# Side-chain swaps in a nanobody against a DUF2007 domain-containing protein

Target, a DUF2007 domain-containing protein from Eubacteriales: MALKEKALRRLGEKLTAANIPFAAGGEWLRCQLGQFAVYHTFDIVVSSADAARADKVLTKLGMRQEQPAPDGVFRCHYHFDGADVTLLAADVALETSGSAVVLGTSIPLLTESAWDAVAQLLQ

Starting nanobody (VHH): QVQLQESGGGLVQAGGSLRLSCKASGITSSDYLMTWYRQAPGKERELVALIFTGGFSTTVDSVKGRFTISRDNVQNTVYLEMNNLKPEDTAVYYCNADIFAPDADYWGQGTQVTVSS

Backbone model:
């Protein structure tokens, strides 16, 4: 787990340094809320306008593979530092509630309703 | 050797339309980001629109609703459909291909778009 947390710290530092608003969603968000015990990927959400900048940041960190996604959604997988990360971009408000501190780095957390809106677009 | 060739520029009256094309050759990666930029005289080069291999695209606010970007992955060609053109759209338009493995980007030579009032 420390290696996977190192990946998320590094991701958060790079996105913050690039001034790219982002927030965590998906299984990892549910783990932070105490609803899930296990996660397989870090799901990171940005707005559509920031998709290319965020993708460029993550591509420099590791292996990249764009994934199929519904119209209006960008989905891409990355693997680095032993972790699987999914970038999701869509025309959504990044409404956040608090953050998780990962090895000293603050990772904003989507509200459950904001994540539900993103998840609905993925249907 | 990667090469990008823009075409479709020209002189058009305000309110008119043009379609720009960017044909890529020599790209061996199946996955690359295509972006249109423009540079007006005395201004910095600015992003106009971009499109990922999977078809996800964005346009900047100043051209939203007027410009549409699309791509044909079989022809390795990206299009910029420009409608309701305004004099402030006058610029040299460049396409850029950003290749993820190896990490490199390539630029075309540009195509002039001139919108007369």
């Amino acid at each position: 787990m420390a290696l996977k947390e190192k990946a998320l710290r590094r991701l958060g530092e790079k996105l913050t340094a690039a001034n790219i608003p982002f927030a965590a969603g998906g299984e990892w968000l549910r783990c932070q809320l105490g609803q899930f015990a296990v996660y397989h990927t870090f799901d990171i959400v940005v707005s559509s306008a920031d998709a290319a900048r965020a993708d460029k940041v993550l591509t420099k960190l590791g292996m990249r593979q764009e994934q199929p996604a519904p119209d209006g959604v960008f989905r891409c997988h990355y693997h680095f530092d032993g972790a699987d990360v999914t970038l999701l971009a869509a025309d959504v408000a990044l409404e956040t509630s608090g953050s998780a501190v990962v090895l000293g780095t603050s990772i904003p957390l989507l509200t459950e309703s904001a994540w539900d809106a993103v998840a609905q677009l993925l249907q | 050797q990667v090469q990008l060739q823009e075409s479709g520029g020209g002189l058009v009256q305000a309110g008119g339309s043009l379609r720009l094309s960017c044909k890529a050759s020599g790209i061996t990666s199946s996955d690359y980001l295509m972006t249109w930029y423009r540079q007006a005289p005395g201004k910095e080069r600015e992003l106009v629109a971009l499109i990922f291999t999977g078809g996800f695209s964005t346009t900047v606010d100043s051209v939203k609703g007027r410009f549409t970007i699309s791509r044909d992955n079989v022809q390795n060609t990206v299009y910029l459909e420009m409608n309701n053109l305004k004099p402030e759209d006058t610029a040299v338009y460049y396409c850029n291909a950003d290749i993820f493995a190896p990490d490199a980007d390539y630029w075309g030579q540009g195509t002039q778009v001139t919108v007369s009032s």

The site spans a helical face of the target, from Ser48 to Lys60, strand residues Arg64, Glu66 and Phe74, and loop residues Gly72 and Val73. The nanobody meets it with all three complementarity-determining regions (CDRs). Numbering is sequential along each chain and follows no antibody scheme.

All structures and changes in binding are computed, not measured in the laboratory. Each trial makes one or more swaps in the parent sequence, the best binder design so far, and is compared with it.

## Contacts with the target's helix and strands

Trial 1. After p.Asp31Asn, p.Phe52Leu and p.Phe100Lys, the binder is predicted to bind far more loosely. In the parent, Asp31 forms a salt bridge with target Arg64, and Phe100 rests against target Thr59 and Arg64. Removing a negative charge and adding a positive one near that arginine may be unfavorable, but the variant has no reliable pose, and the three effects cannot be separated.

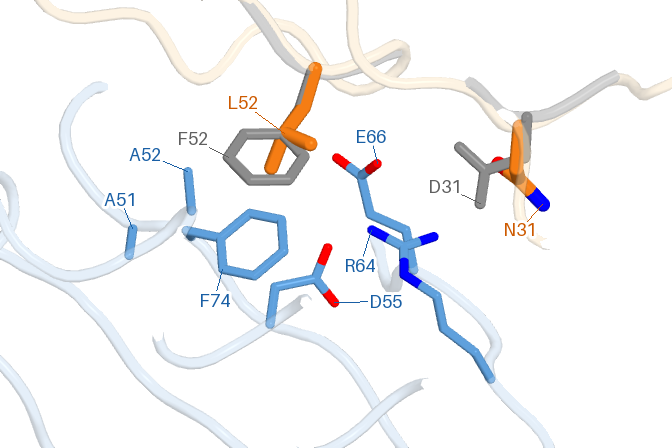
Swaps p.Phe52Leu and p.Asp31Asn overlaid on the parent pose, with old side chains gray, new ones orange and target residues, including Asp55, Arg64 and Phe74, blue. Throughout, dashed lines are the polar contacts of just the one model drawn; the text counts only contacts that most of the models share.

Trial 2. For the p.Phe56Tyr, p.Asp98Ser and p.Phe100Leu variant, predicted affinity falls sharply. The swaps alter two packing rings and remove the salt bridge from binder Asp98 to target Lys56. The complex is too uncertain to show which change matters most.

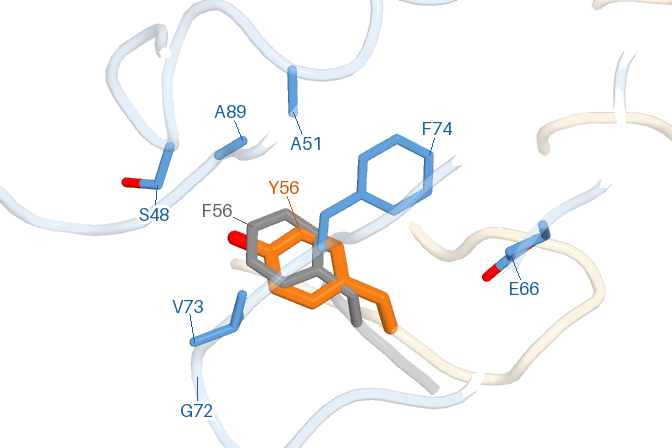
Swap p.Phe56Tyr near target Ser48, Gly72, Val73 and Phe74.

Trial 3. When p.Asp31Gln, p.Phe52Thr and p.Phe56Tyr are introduced, modelled binding declines steeply. Binder Phe52 and Phe56 both lie against target Phe74 in the parent, so changing them together may disrupt a shared nonpolar cluster. No dependable pose emerges to confirm this.

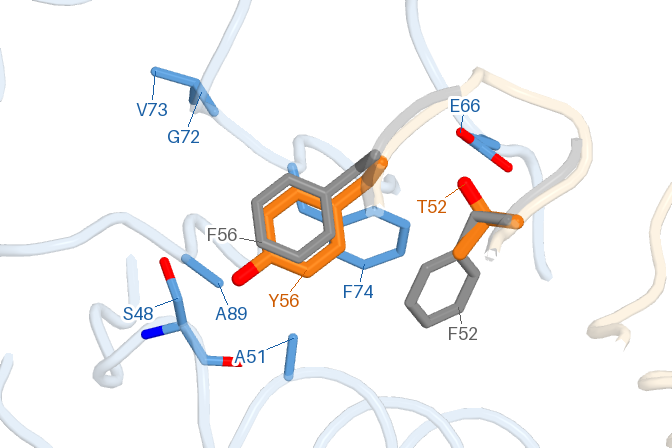
Swaps p.Phe56Tyr and p.Phe52Thr overlaid on the parent pose near target Ser48, Ala51 and Phe74.

Trial 4. After p.Phe56Thr alone, the binder is expected to bind much more weakly. The parent's ring covers target Ser48, Ala51, Gly72, Val73 and Phe74, whereas the variant cannot be placed with confidence. Threonine is probably too short to span this surface from helix to loop.

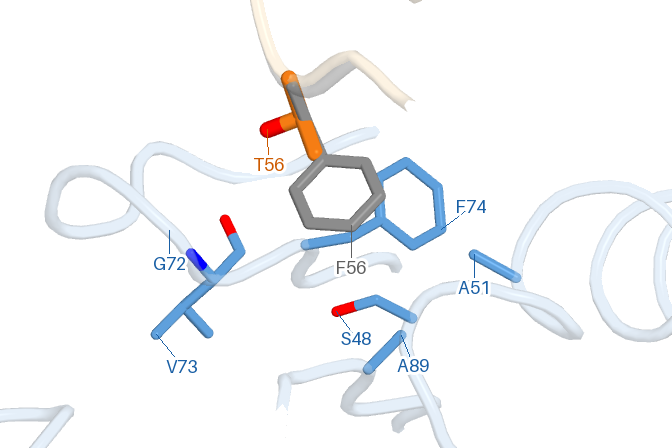
Swap p.Phe56Thr overlaid on the parent pose beside target Ser48, Gly72, Val73 and Phe74.

Trial 5. For the p.Phe52Leu variant, computed affinity drops far below the parent's. Binder Phe52 sits against target Ala51, Ala52, Asp55 and Phe74, and leucine yields no settled pose. Because leucine is also hydrophobic, the ring's size and flat shape appear to matter.

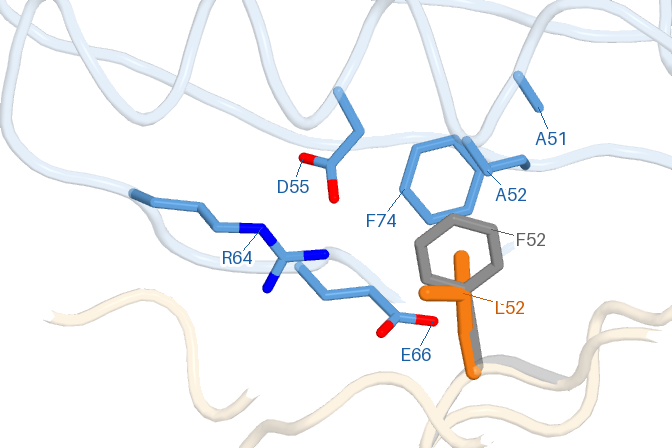
Swap p.Phe52Leu overlaid on the parent pose beside target Ala51, Ala52, Asp55 and Phe74.

## CDR3 and CDR2 along the helical face

Trial 6. When p.Asp103Tyr is introduced, predicted binding holds about steady. The aspartate only grazes target Lys60, and the tyrosine only grazes target Lys56, which suggests a peripheral position. The swap is not kept, and the starting design remains the parent sequence.

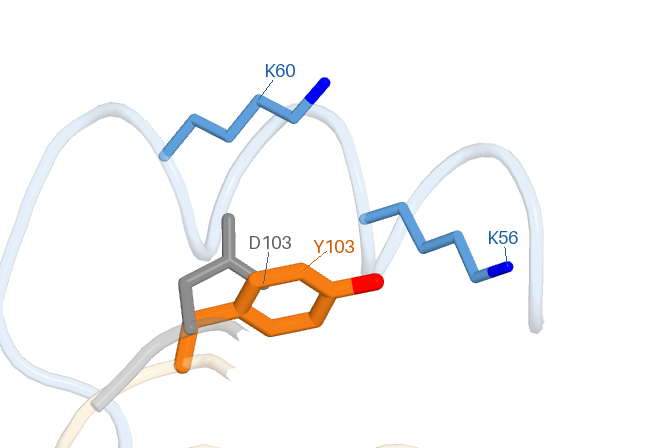
Swap p.Asp103Tyr with target Lys56 and Lys60.

Trial 7. After p.Phe100Leu, the binder is predicted to hold the target far more loosely. The ring that lies on target Thr59 and Arg64 is gone, and the pose becomes uncertain. Aromatic faces pair well with arginine, an interaction that leucine probably cannot reproduce.

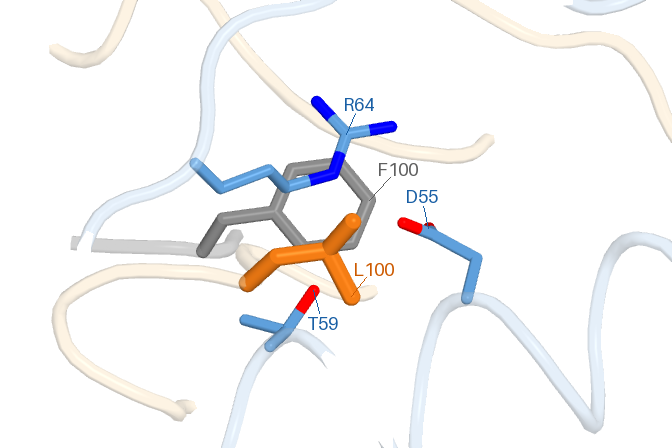
Swap p.Phe100Leu overlaid on the parent pose near target Asp55, Thr59 and Arg64.

Trial 8. For the p.Gly54Asp, p.Phe56Leu and p.Thr58Ser variant, modelled affinity falls greatly. The backbone of binder Gly54 hydrogen-bonds to target Glu66, so an aspartate here could bring like charges together. The other swaps shrink two side chains that touch target Ser48. With no trustworthy pose, either explanation remains possible.

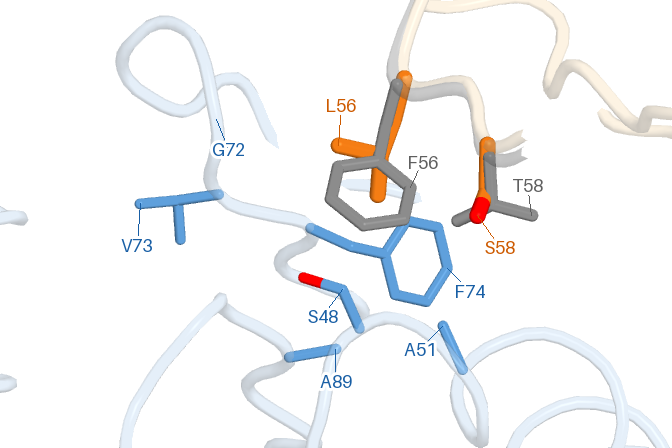
Swaps p.Phe56Leu and p.Thr58Ser overlaid on the parent pose near target Ser48, Val73 and Phe74.

Trial 9. When p.Asp98Phe is introduced, predicted binding improves. The salt bridge to target Lys56 gives way to packing on the same lysine. Binder Phe100 also gains contact with target Asp55, while binder Phe56 loses contact with target Ala51. Lysine has a long hydrocarbon stem, and covering it may be worth more here than pairing with its charge. The swap joins the parent sequence.

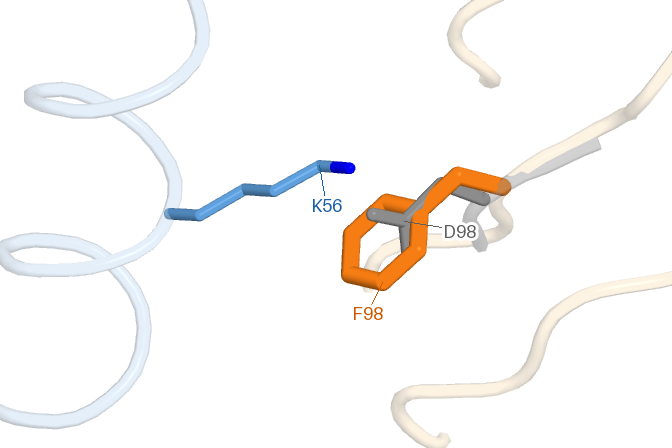
Swap p.Asp98Phe beside target Lys56.

Trial 10. After p.Leu33Ala, p.Leu50Tyr and p.Phe100Val, the binder is expected to bind far less tightly. In the parent, Leu33 brushes target Ala52 and Lys56, Leu50 meets target Ala52, and Phe100 covers target Asp55, Thr59 and Arg64. The variant has no clear placement. Losing the ring at binder position 100 could suffice, given trial 7, but the other swaps may contribute.

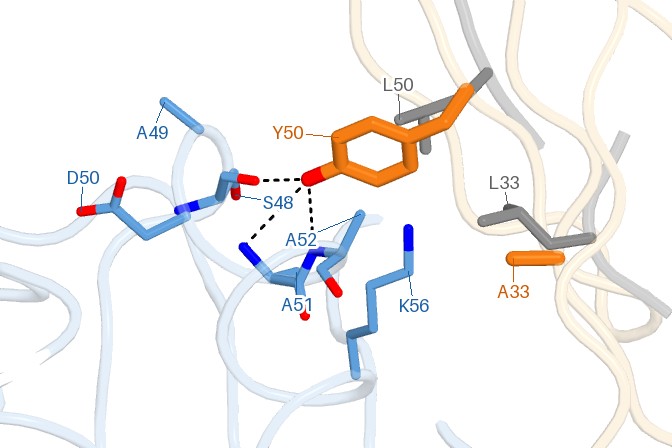
Swaps p.Leu50Tyr and p.Leu33Ala near target Ala49, Ala52 and Lys56.

## CDR2 and the surface around target Phe74

Trial 11. For the p.Phe52Arg variant, computed affinity falls steeply. Target Asp55 is a possible charge partner, but the ring's other neighbors, target Ala51, Ala52 and Phe74, are nonpolar. No convincing pose results, perhaps because burying a charge among them is costly.

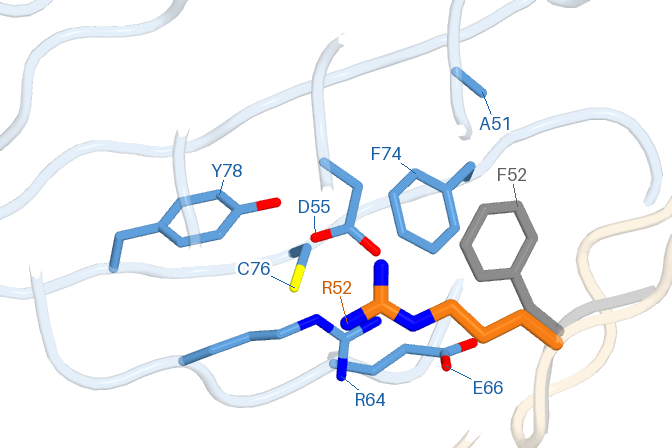
Swap p.Phe52Arg overlaid on the parent pose near target Ala51, Asp55, Arg64 and Phe74.

Trial 12. When p.Gly54Glu, p.Phe56Trp and p.Phe98Tyr are introduced, predicted binding declines sharply. The swaps put an acid near target Glu66, a larger ring by target Gly72 to Phe74, and a hydroxyl near target Lys56. Repulsion and crowding are both plausible, though the pose is too doubtful to establish either.

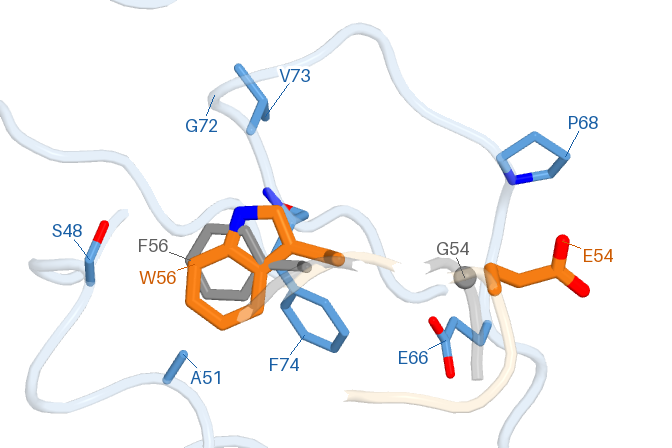
Swaps p.Phe56Trp and p.Gly54Glu near target Glu66, Pro68, Gly72 and Phe74.

Trial 13. After p.Leu50Phe, p.Phe56Tyr and p.Phe98Pro, the modelled binder binds much more loosely. Proline removes the ring lying on target Lys56 and may distort CDR3, while the other swaps add bulk near target Ala52 and Phe74. As in both earlier variants with binder Tyr56, no reliable pose is found, but none isolates the tyrosine.

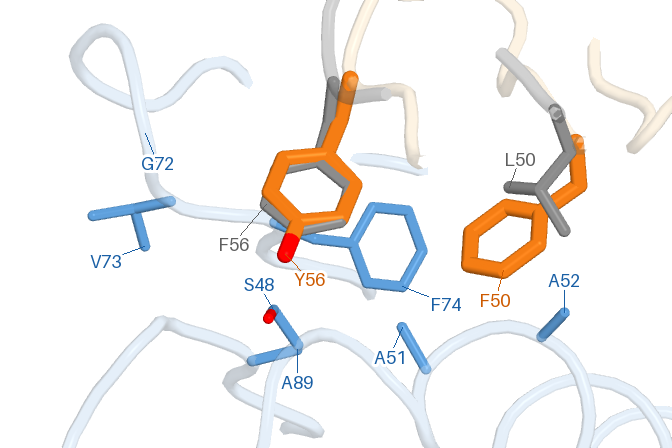
Swaps p.Phe56Tyr and p.Leu50Phe near target Ser48, Ala52 and Phe74.

## Target Arg64 and the neighboring surfaces

Trial 14. For the p.Phe100Met variant, predicted affinity drops greatly. Methionine still reaches target Arg64 but gives up packing on target Asp55 and Thr59, and binder Leu50 loses its contact with target Ala52. A flexible chain seems unable to cover helix and strand together as the ring does.

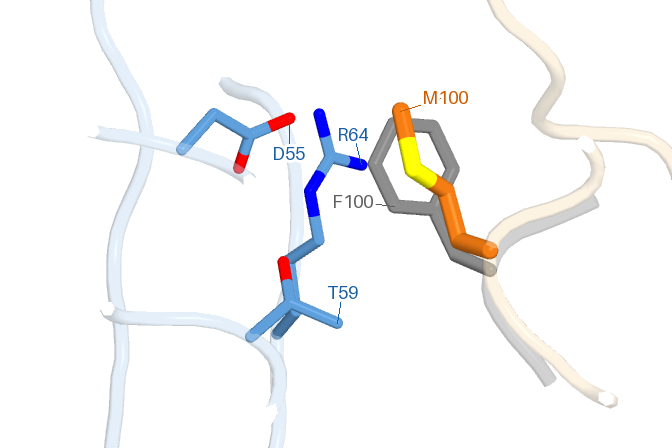
Swap p.Phe100Met with target Asp55, Thr59 and Arg64.

Trial 15. When p.Phe56Ile is introduced, computed binding declines severely. The parent's ring contacts target Ser48, Gly72, Val73 and Phe74, while the variant has no well-defined pose. Nonpolar isoleucine fares like threonine, suggesting that this patch needs the ring's reach and shape.

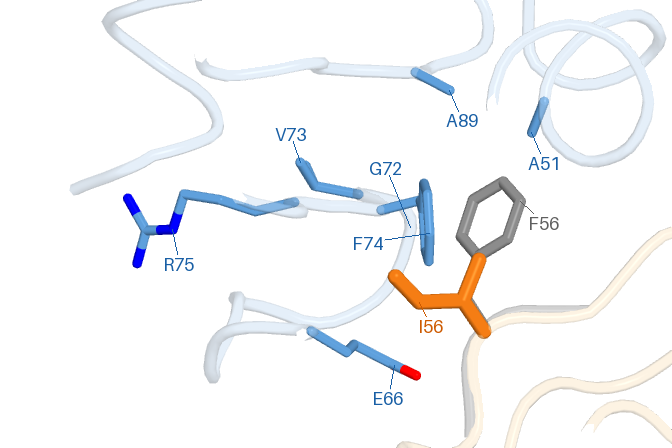
Swap p.Phe56Ile overlaid on the parent pose beside target Gly72, Val73 and Phe74.

Trial 16. After p.Leu33Gln, p.Thr53Lys and p.Phe98Gln, the binder is predicted to bind far more weakly. Binder Lys53 makes a backbone hydrogen bond to target Glu66, but binder Gln33 only skims target Asp55 and Arg64, and binder Gln98 finds no steady partner. Packing is also lost from binder Thr58 to target Ser48 and from binder Phe100 to target Asp55. These losses apparently outweigh the new bond.

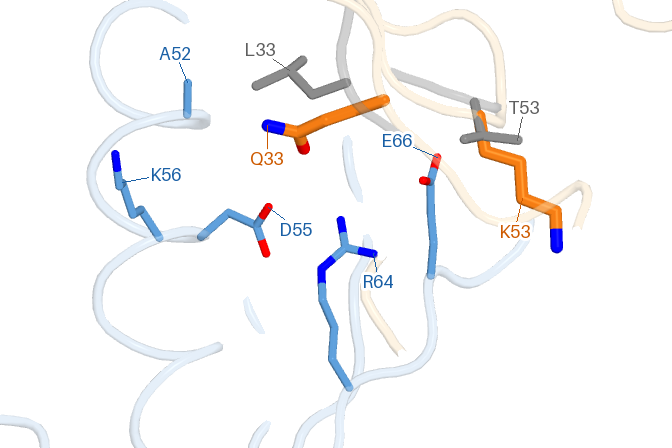
Swaps p.Leu33Gln and p.Thr53Lys near target Asp55, Arg64 and Glu66.

Trial 17. For the p.Phe100Tyr variant, predicted affinity rises. Tyrosine keeps the packing on target Asp55, Thr59 and Arg64 and adds hydrogen bonds to the aspartate and arginine. Unlike leucine or methionine, it preserves the ring, and its hydroxyl probably suits these charged neighbors. The parent sequence now carries Phe98 and Tyr100.

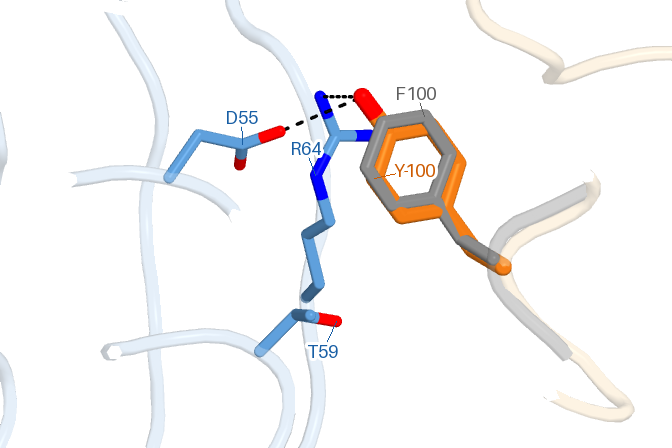
Swap p.Phe100Tyr with target Asp55, Thr59 and Arg64.

## CDR2 beside target Glu66 and Ser48

Trial 18. When p.Gly54Arg, p.Ser57Thr and p.Thr58His are introduced, modelled binding improves. Binder Arg54 retains the backbone hydrogen bond to target Glu66, adds a bond to that residue's own backbone, and lies along target Glu66, Gln67 and Pro68. Binder His58 extends packing from target Ser48 to Ala49, while binder Leu50 loses contact with target Ala52. Binder position 57 has no steady target contact before or after. Broader coverage may explain the gain, although no single swap can be credited. All three are carried forward.

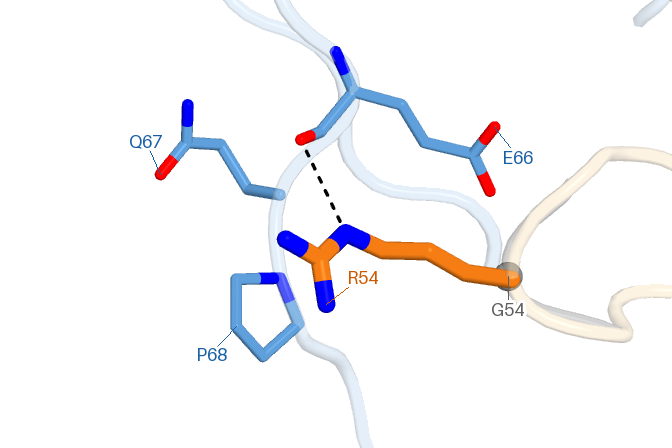
Swap p.Gly54Arg beside target Glu66, Gln67 and Pro68.

Trial 19. After p.His58Ser, the binder is expected to bind more loosely. Serine scarcely reaches target Ser48 and Ala49, and the restored contact between binder Leu50 and target Ala52 does not appear to compensate. This supports a packing role for histidine, which stays in the parent sequence.

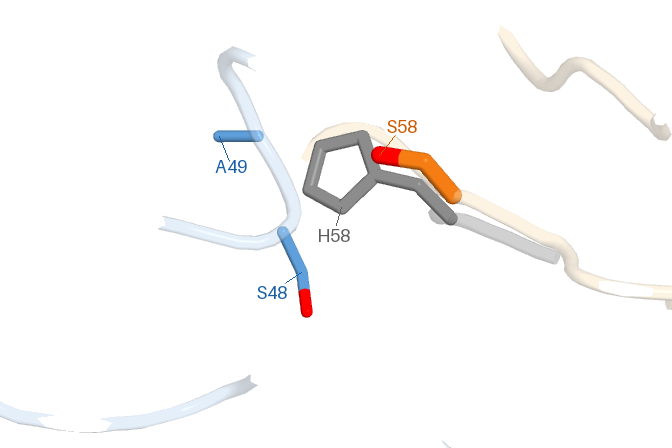
Swap p.His58Ser beside target Ser48 and Ala49.

## The whole interface

The best design overall comes from trial 18 and is predicted to bind far better than the start. It carries p.Gly54Arg, p.Ser57Thr, p.Thr58His, p.Asp98Phe and p.Phe100Tyr.

Final nanobody: QVQLQESGGGLVQAGGSLRLSCKASGITSSDYLMTWYRQAPGKERELVALIFTRGFTHTVDSVKGRFTISRDNVQNTVYLEMNNLKPEDTAVYYCNAFIYAPDADYWGQGTQVTVSS

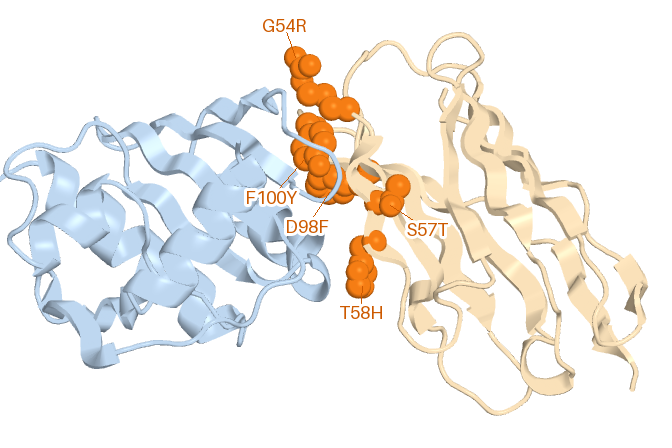
The final complex, with the target pale blue, the binder pale orange and side chains that differ from the start as orange spheres.

This interface is modelled with confidence. Around the aromatic contacts, binder Asp31, Lys64 and Asp105 form salt bridges with target Arg64, Asp91 and Lys56, respectively. Binder Thr53 makes a backbone hydrogen bond to target Glu66, which also remains close to the like charge of binder Asp31.

The predictions favor an aromatic core in the binder: Phe52 and Phe56 on the patch around target Phe74, Phe98 against target Lys56, and Tyr100 both packing and hydrogen-bonding at target Asp55 and Arg64. At the edges, they favor binder side chains with reach: histidine over serine at position 58, and Arg54 along the target's loop, although the latter is tested only in combination. Binder position 103 appears indifferent between aspartate and tyrosine.

The clearest change to avoid is ring removal at binder position 52, 56 or 100, where even hydrophobic replacements greatly weaken predicted binding. Acids at binder position 54, and tyrosine or tryptophan at 56, also warrant caution, though they appear only alongside other swaps.